The target is a SinR family protein from Xanthomonas citri. Its binding site combines strand residues, including tryptophans and a histidine, with neighbouring loops and helices.

Target sequence: MSGFIVSYDLHAQGQNYPCITGKLKELGAWHMQQSVWLVQSDLTATQLRDHLIGCLASNDKLFVAKMTSAAWKTMGQEADKWIKSIIT

The starting binder, a 91-residue minibinder: QSKRKLLIITGLDNDGKPFRFTVSAKGVKRDGKLPLSPKIEAKLIALVKEYDATGKATPEMNWEAWDIADEIAAEHILKNPPKLQVDFVEQ

The two are predicted to dock like this:
Amino acid sequence: MSGFIVSYDLHAQGQNYPCITGKLKELGAWHMQQSVWLVQSDLTATQLRDHLIGCLASNDKLFVAKMTSAAWKTMGQEADKWIKSIIT
Amino acid sequence: QSKRKLLIITGLDNDGKPFRFTVSAKGVKRDGKLPLSPKIEAKLIALVKEYDATGKATPEMNWEAWDIADEIAAEHILKNPPKLQVDFVEQ
């Protein structure tokens, strides 16, 4: 199982937001920032991208990266615990 | 000895000025001019009561907190994109 950071930029109105956030919730993801989620998965980065990209319009953006190392200013104690658990 | 549990929601209003809601099991402290409806206030307090009772914030509780923050933004027609932050903290 690997930890991933997922970031999106949604330009269009309507269905894109509930679609992508619904898929991220099904994966048990942590909503870290407004458009940034952390995911634990056995998928590859490519497979995770392909799972999510169907929610997006042509002018939307999606970024998926496997985390091997991270540093951050506190996100709050509960988020900090969650981030640490998925990196190690 | 456990510290008290809080939920902090921050953002910018339509004038670009910051707002901050500091939610405890007992109530909400408001900094800035953005009002908070009684219904949303009750949801936030209930969420922090759950955080206080269990001692942790699950992904599901965190989704609920973000959904409430989005409800605040929608209620006030905050300009896109609002710079929302949602933090479960101990104090």
């Amino acid at each position: 199982m690997s930890g991933f950071i997922v970031s999106y930029d949604l330009h269009a109105q309507g269905q894109n937001y509930p679609c992508i956030t619904g898929k991220l919730k099904e994966l048990g993801a942590w909503h870290m920032q407004q458009s940034v989620w952390l995911v634990q998965s056995d998928l590859t980065a490519t497979q995770l991208r392909d799972h999510l990209i169907g929610c997006l319009a042509s002018n939307d953006k999606l970024f998926v990266a496997k985390m091997t190392s991270a540093a951050w200013k506190t996100m709050g104690q509960e988020a900090d615990k969650w981030i640490k658990s998925i990196i190690t | 000895q456990s510290k008290r549990k809080l939920l902090i929601i921050t953002g910018l209003d339509n004038d670009g000025k910051p707002f901050r809601f500091t939610v405890s099991a007992k109530g909400v402290k408001r900094d800035g001019k953005l009002p908070l409806s009684p219904k949303i206030e009750a949801k936030l307090i209930a969420l922090v009561k759950e955080y206080d009772a269990t001692g942790k914030a699950t992904p599901e509780m965190n989704w609920e907190a973000w959904d409430i923050a989005d409800e605040i933004a929608a209620e006030h027609i905050l300009k896109n994109p609002p710079k929302l932050q949602v933090d479960f903290v101990e104090q």

Every structure and binding outcome here is computed; nothing is measured. Each mutant is compared with the template, the best design so far. Replacements are always in the binder.

## Mutant 1

D52→E + H76→P + I77→A changes a helix 1 residue and two loop residues, none in steady contact with the target. The predicted verdict is beneficial, and this becomes the template. The new residues also stay clear, although binder D87 now meets target G76. The contacts leave the gain largely unexplained.

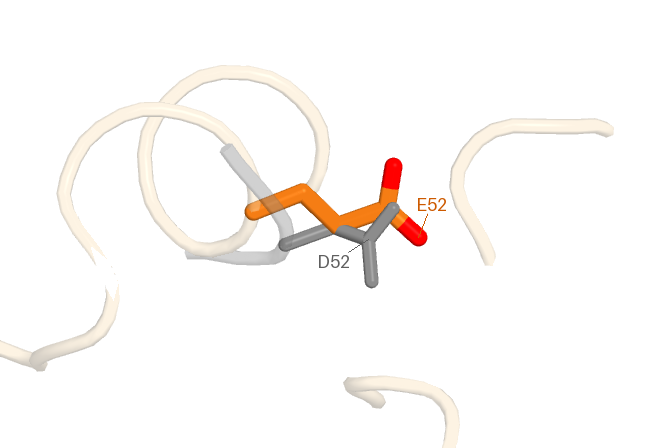
D52→E, with no target residue near enough to draw; close-ups show old side chains gray, new ones orange and target residues blue. In every panel, a dashed line is a polar contact in that particular model; the description keeps to bonds found in a majority of the models.

## Mutant 2

N62→S + K83→R replaces a helix 2 asparagine that rests on target W30 and hydrogen-bonds to the H31 backbone, and a loop lysine grazing target Q34. Predicted binding appears unaffected, so the template stays. Serine keeps both interactions, suggesting that a small polar group suffices.

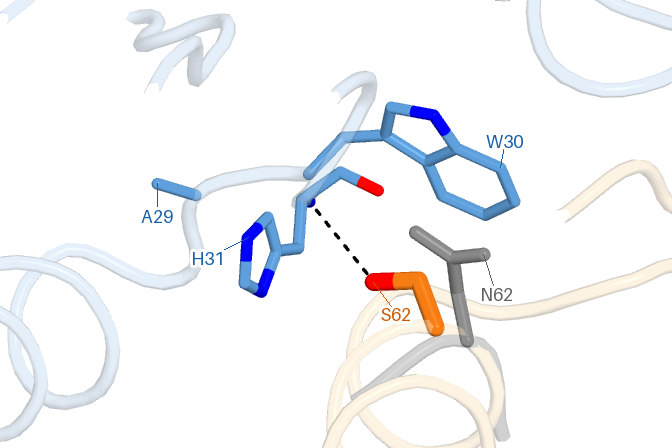
N62→S beside target A29, W30 and H31.

## Mutant 3

A57→V + P82→L + F88→M replaces three backbone hydrogen-bonding residues: loop A57 binds target E78, loop P82 target Q34, and strand 4's F88 target Q77 and E78. The mutant is a roughly equivalent binder in the model and is not kept. Those bonds disappear, but new packing, including V57 against target W30, may compensate.

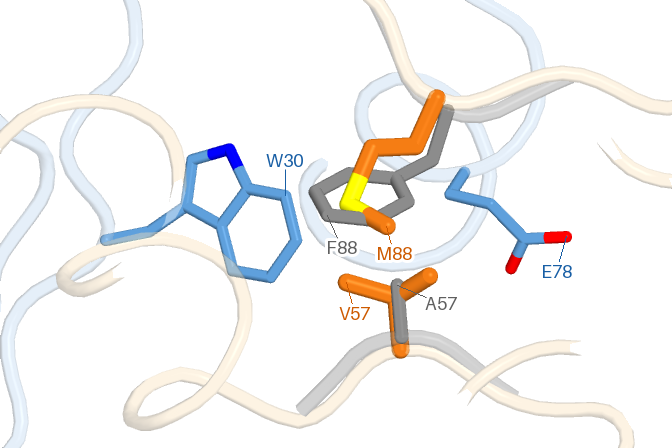
F88→M and A57→V with target W30 and E78.

## Mutant 4

D87→E + V89→T alters strand 4, where D87 lies against target G76 and V89 brushes G76 and Q77. This is a stronger predicted hit and becomes the template. The longer glutamate also reaches target M75, and binder E90 settles against target Q77. Closer strand packing plausibly helps, though neither replacement is isolated.

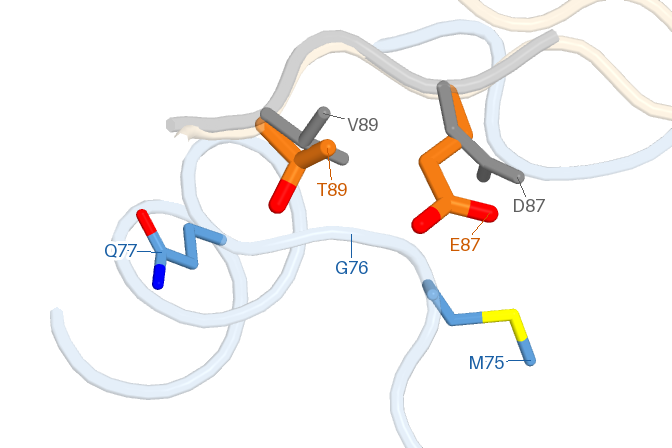
D87→E and V89→T with target M75, G76 and Q77.

## Mutant 5

Y51→A + A57→L changes two residues that each hydrogen-bond to and lie against target E78. The computed verdict is strongly detrimental. Leucine reaches target W30, E78 and A79, but both hydrogen bonds vanish, as does binder F88's backbone pairing. Losing the hold around target E78 probably outweighs the added packing.

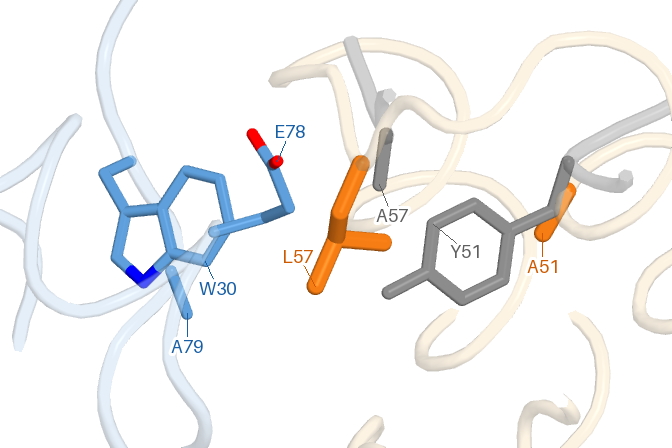
A57→L and Y51→A with target W30, E78 and A79.

## Mutant 6

P82→E + E87→D + T89→I replaces a proline skimming target Q34 and strand residues beside target M75, G76 and Q77. Predicted binding appears diminished. Isoleucine meets target Q77, but aspartate falls short of M75, and binder L84 and F88 lose backbone bonds to target Q34 and Q77 respectively. The strand seems less well seated.

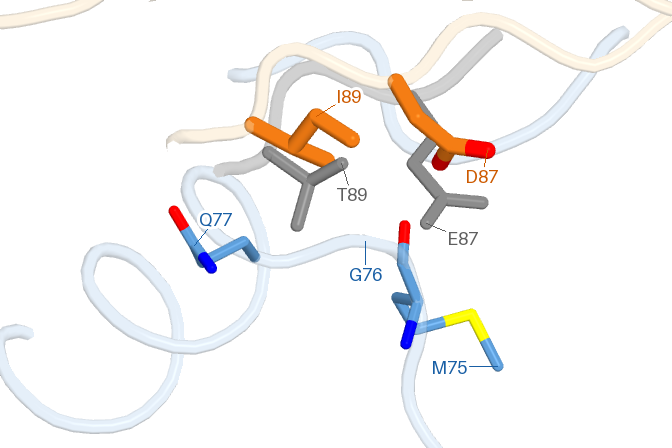
E87→D and T89→I with target M75, G76 and Q77.

## Mutant 7

G55→K + W63→Q + T89→L includes a helix 2 tryptophan that contacts target K25, G28 and W37 and hydrogen-bonds to the A29 backbone. G55 only grazes target E78, and T89 target G76 and Q77. The mutant is a much weaker predicted binder. Glutamine bonds to target H31 but leaves G28 and A29, probably a poor substitute for the broad indole ring.

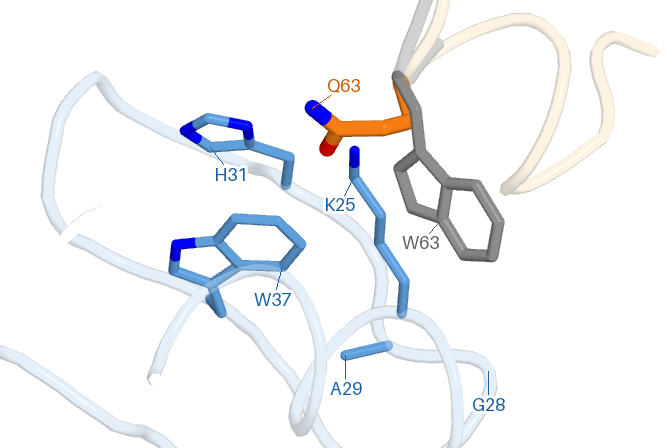
W63→Q among target K25, G28, A29, H31 and W37.

## Mutant 8

Y51→P + E90→M replaces the helix 1 tyrosine bonded to target E78 and a glutamate whose backbone bonds to target Q77. The model gives a weaker hit. Methionine preserves the Q77 contacts, while proline loses E78 and may distort the helix. A new salt bridge from binder K5 to target E78 apparently cannot compensate.

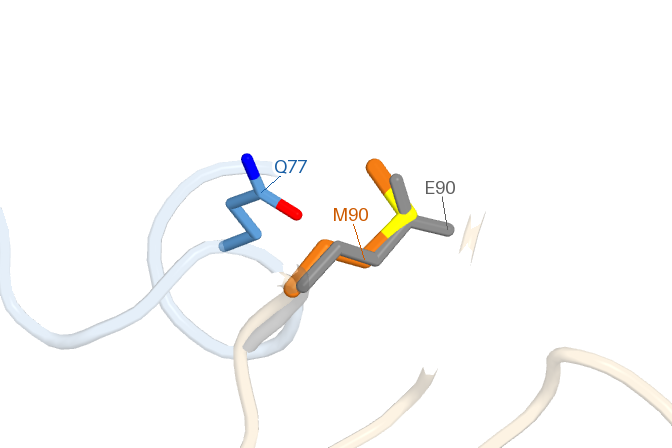
E90→M beside target Q77.

## Mutant 9

Y51→E + N62→D + E90→D changes residues hydrogen-bonded to target E78, H31 and Q77 respectively. The predicted effect is severely detrimental, and no reliable binding arrangement emerges. Glutamate may repel target E78, and aspartate lacks asparagine's side-chain hydrogen-bond donor, but these effects cannot be separated.

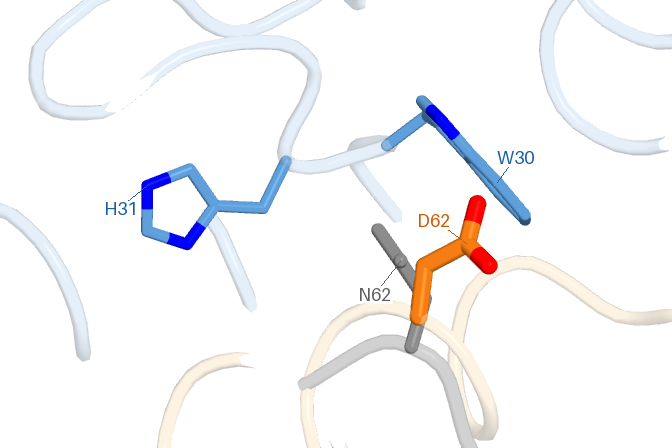
N62→D, laid onto the template's pose, with target W30 and H31.

## Mutant 10

W66→Y + L84→E + E87→D includes a helix 2 tryptophan that covers target H31, Q33 and Q34 and bonds to the H31 backbone. L84's backbone binds target Q34, and E87 touches target M75 and G76. Predicted binding appears greatly diminished. E84 keeps its bond, but tyrosine retains only H31 packing and aspartate loses M75. Reduced coverage is the likely cost.

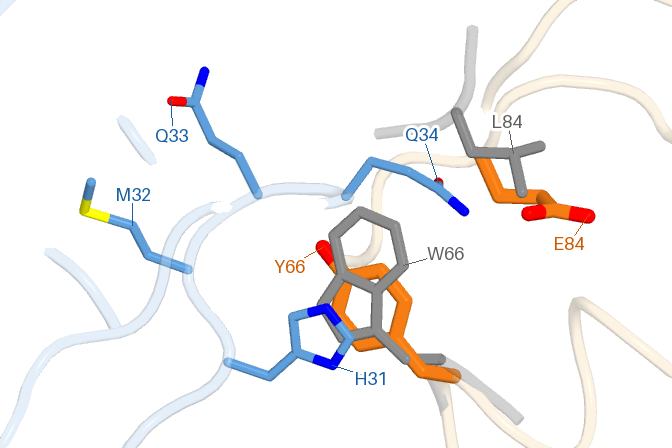
W66→Y and L84→E with target H31, M32, Q33 and Q34.

## Mutant 11

N62→D + W66→F replaces both residues that hydrogen-bond to target H31's backbone. The mutant is predicted to bind far more weakly, with no dependable placement. Neither new side chain normally donates a hydrogen bond, which could leave that backbone unsatisfied.

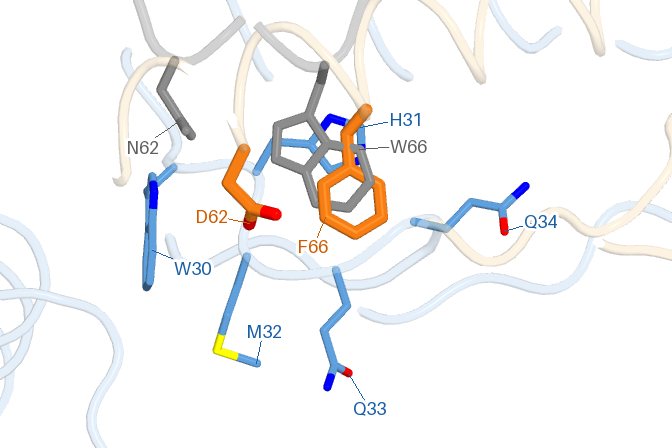
W66→F and N62→D with target W30, H31, M32, Q33 and Q34.

## Mutant 12

N62→E + E90→M changes the asparagine against target W30 and H31 and the glutamate against target Q77. This is a much weaker predicted hit, and its position is uncertain. M90 kept its contacts in mutant 8, so suspicion falls on E62, a longer, charged side chain with no donor.

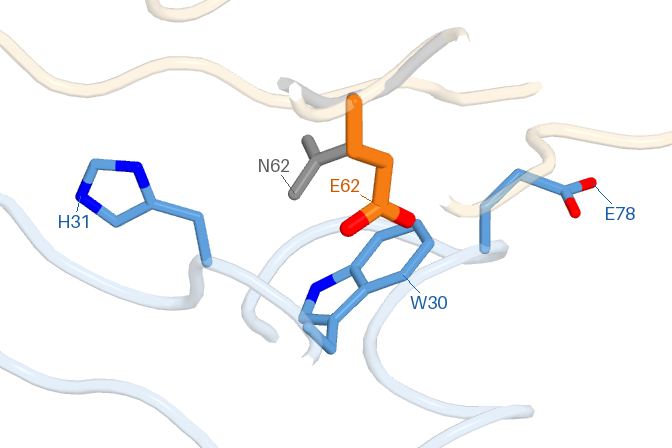
N62→E, laid onto the template's pose, with target W30, H31 and E78.

## Mutant 13

W63→Q + E87→V replaces the tryptophan spanning target K25, G28, A29 and W37 and the glutamate on target M75 and G76. The computed verdict is detrimental. Glutamine again trades G28 and A29 for H31, while valine hardly reaches its neighbours. Both losses may contribute.

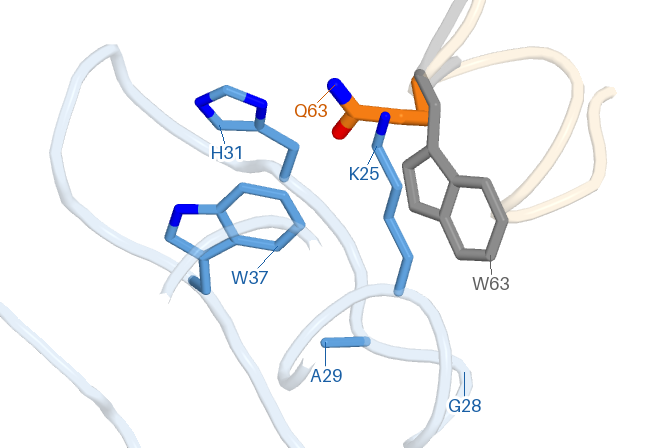
W63→Q with target K25, G28, A29, H31 and W37.

## Mutant 14

V86→P + E87→M + E90→M alters strand 4, where V86 brushes target M75, E87 contacts M75 and G76, and E90 binds Q77. Predicted binding appears enhanced, making this the template. Proline makes no steady contact, and the methionines rest on target M75 and Q77. Binder Q85 gains a bond to target M32's backbone, while positions 84 and 90 lose theirs. Long, uncharged side chains may suit this surface near acidic E78, though the credit cannot be divided.

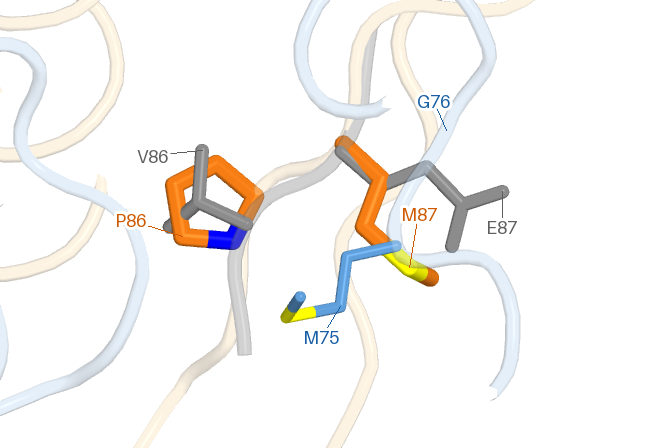
E87→M and V86→P with target M75 and G76.

## Mutant 15

N62→L + L84→Y + Q85→R replaces residues bonded to the backbones of target H31 (N62) and M32 (Q85), plus a leucine skimming target Q34. The mutant is a far weaker predicted binder and finds no convincing position. Leucine cannot reproduce asparagine's side-chain bond, and arginine may fit poorly, but the cause is unresolved.

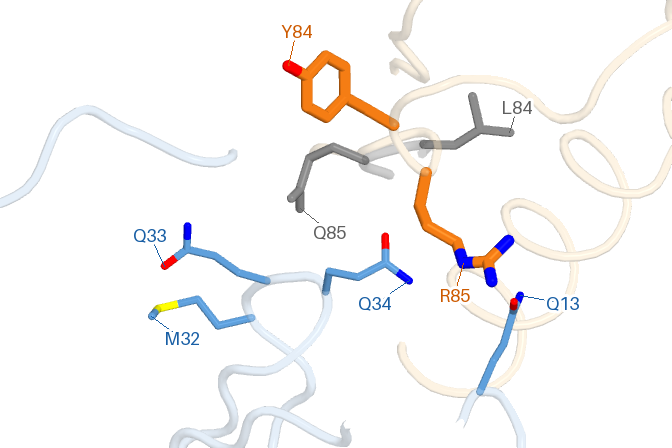
Q85→R and L84→Y, laid onto the template's pose, with target Q13, M32, Q33 and Q34.

## Mutant 16

L84→Y + F88→Y changes the leucine near target Q34 and the phenylalanine paired with target Q77 and E78. The prediction is a weaker hit. Y88 keeps that pairing and Y84 packs against target Q34, so the contacts do not explain the decline.

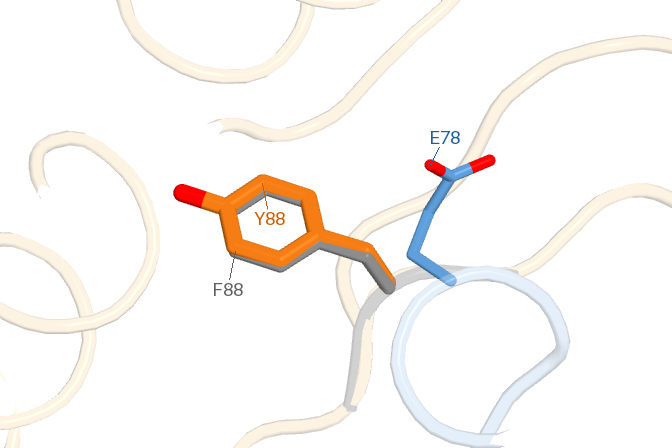
F88→Y beside target E78.

## Mutant 17

P59→S + L84→Y + F88→S replaces a helix 2 proline against target W82, the leucine near target Q34 and the phenylalanine on target E78. The modelled effect is strongly detrimental, with no trustworthy complex. Y84 still allowed docking in mutant 16, so the serines probably remove needed nonpolar packing.

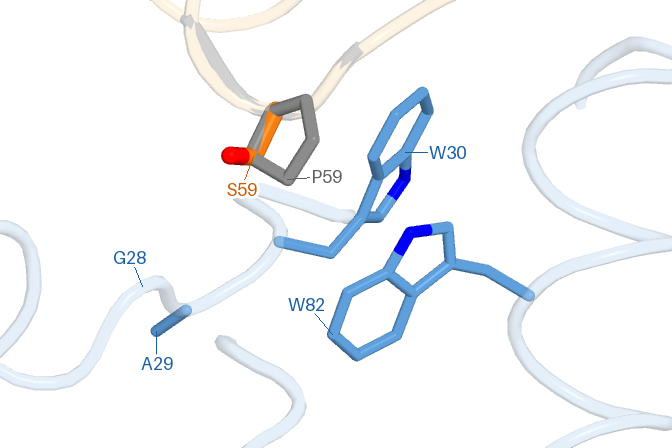
P59→S, laid onto the template's pose, with target G28, A29, W30 and W82.

## Mutant 18

W63→Y + W66→F + F88→V shrinks the aromatics against target W37, H31 and E78 respectively. Predicted binding appears sharply diminished. Y63 keeps the bond to target A29 but loses G28, F66 loses Q34 and the H31 bond, and V88 loses its backbone pairing. Binder Y51 and A57 also lose their bonds to target E78, suggesting widespread loosening.

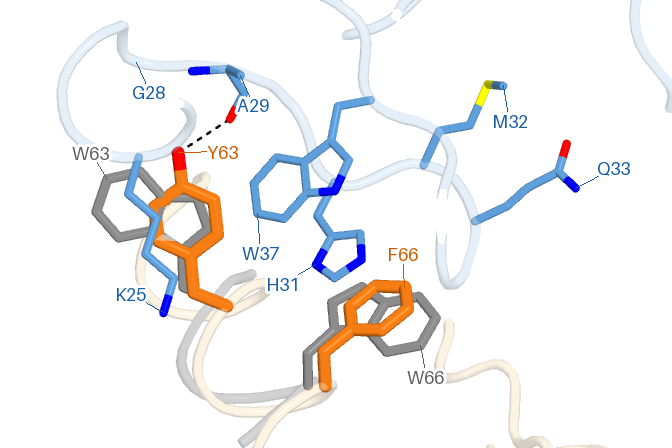
W63→Y and W66→F with target K25, G28, A29, H31, M32, Q33 and W37.

## What the target wants

Mutant 14 is the best design, with a confidently modelled interface and far better predicted binding than the start. It carries D52→E + H76→P + I77→A + V86→P + D87→M + V89→T + E90→M.

Final sequence: QSKRKLLIITGLDNDGKPFRFTVSAKGVKRDGKLPLSPKIEAKLIALVKEYEATGKATPEMNWEAWDIADEIAAEPALKNPPKLQPMFTMQ

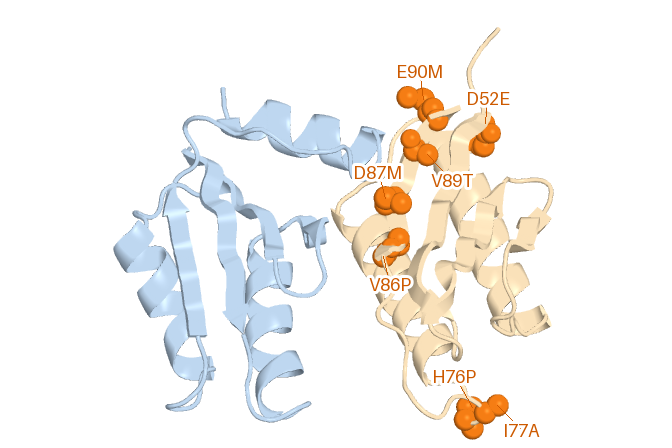
The final complex, target pale blue and binder pale orange, with side chains that differ from the start as orange spheres.

The predictions favor keeping binder W63 against target K25, G28, A29 and W37, and W66 across target H31, Q33 and Q34. Between these and target W30, position 62 suits a small, neutral hydrogen-bond donor, asparagine or serine. Target E78 is best held by binder Y51, the A57 backbone and F88, with P59 on nearby target W82. Along strand 4, the models favor Q85 bonding to target M32 and long side chains at 87 and 90, methionine in the best design.

Since every mutant combines replacements, these preferences are inferences. The predictions argue against acidic residues or leucine at 62, smaller substitutes for either tryptophan, losing Y51, and short side chains at 87 or 88.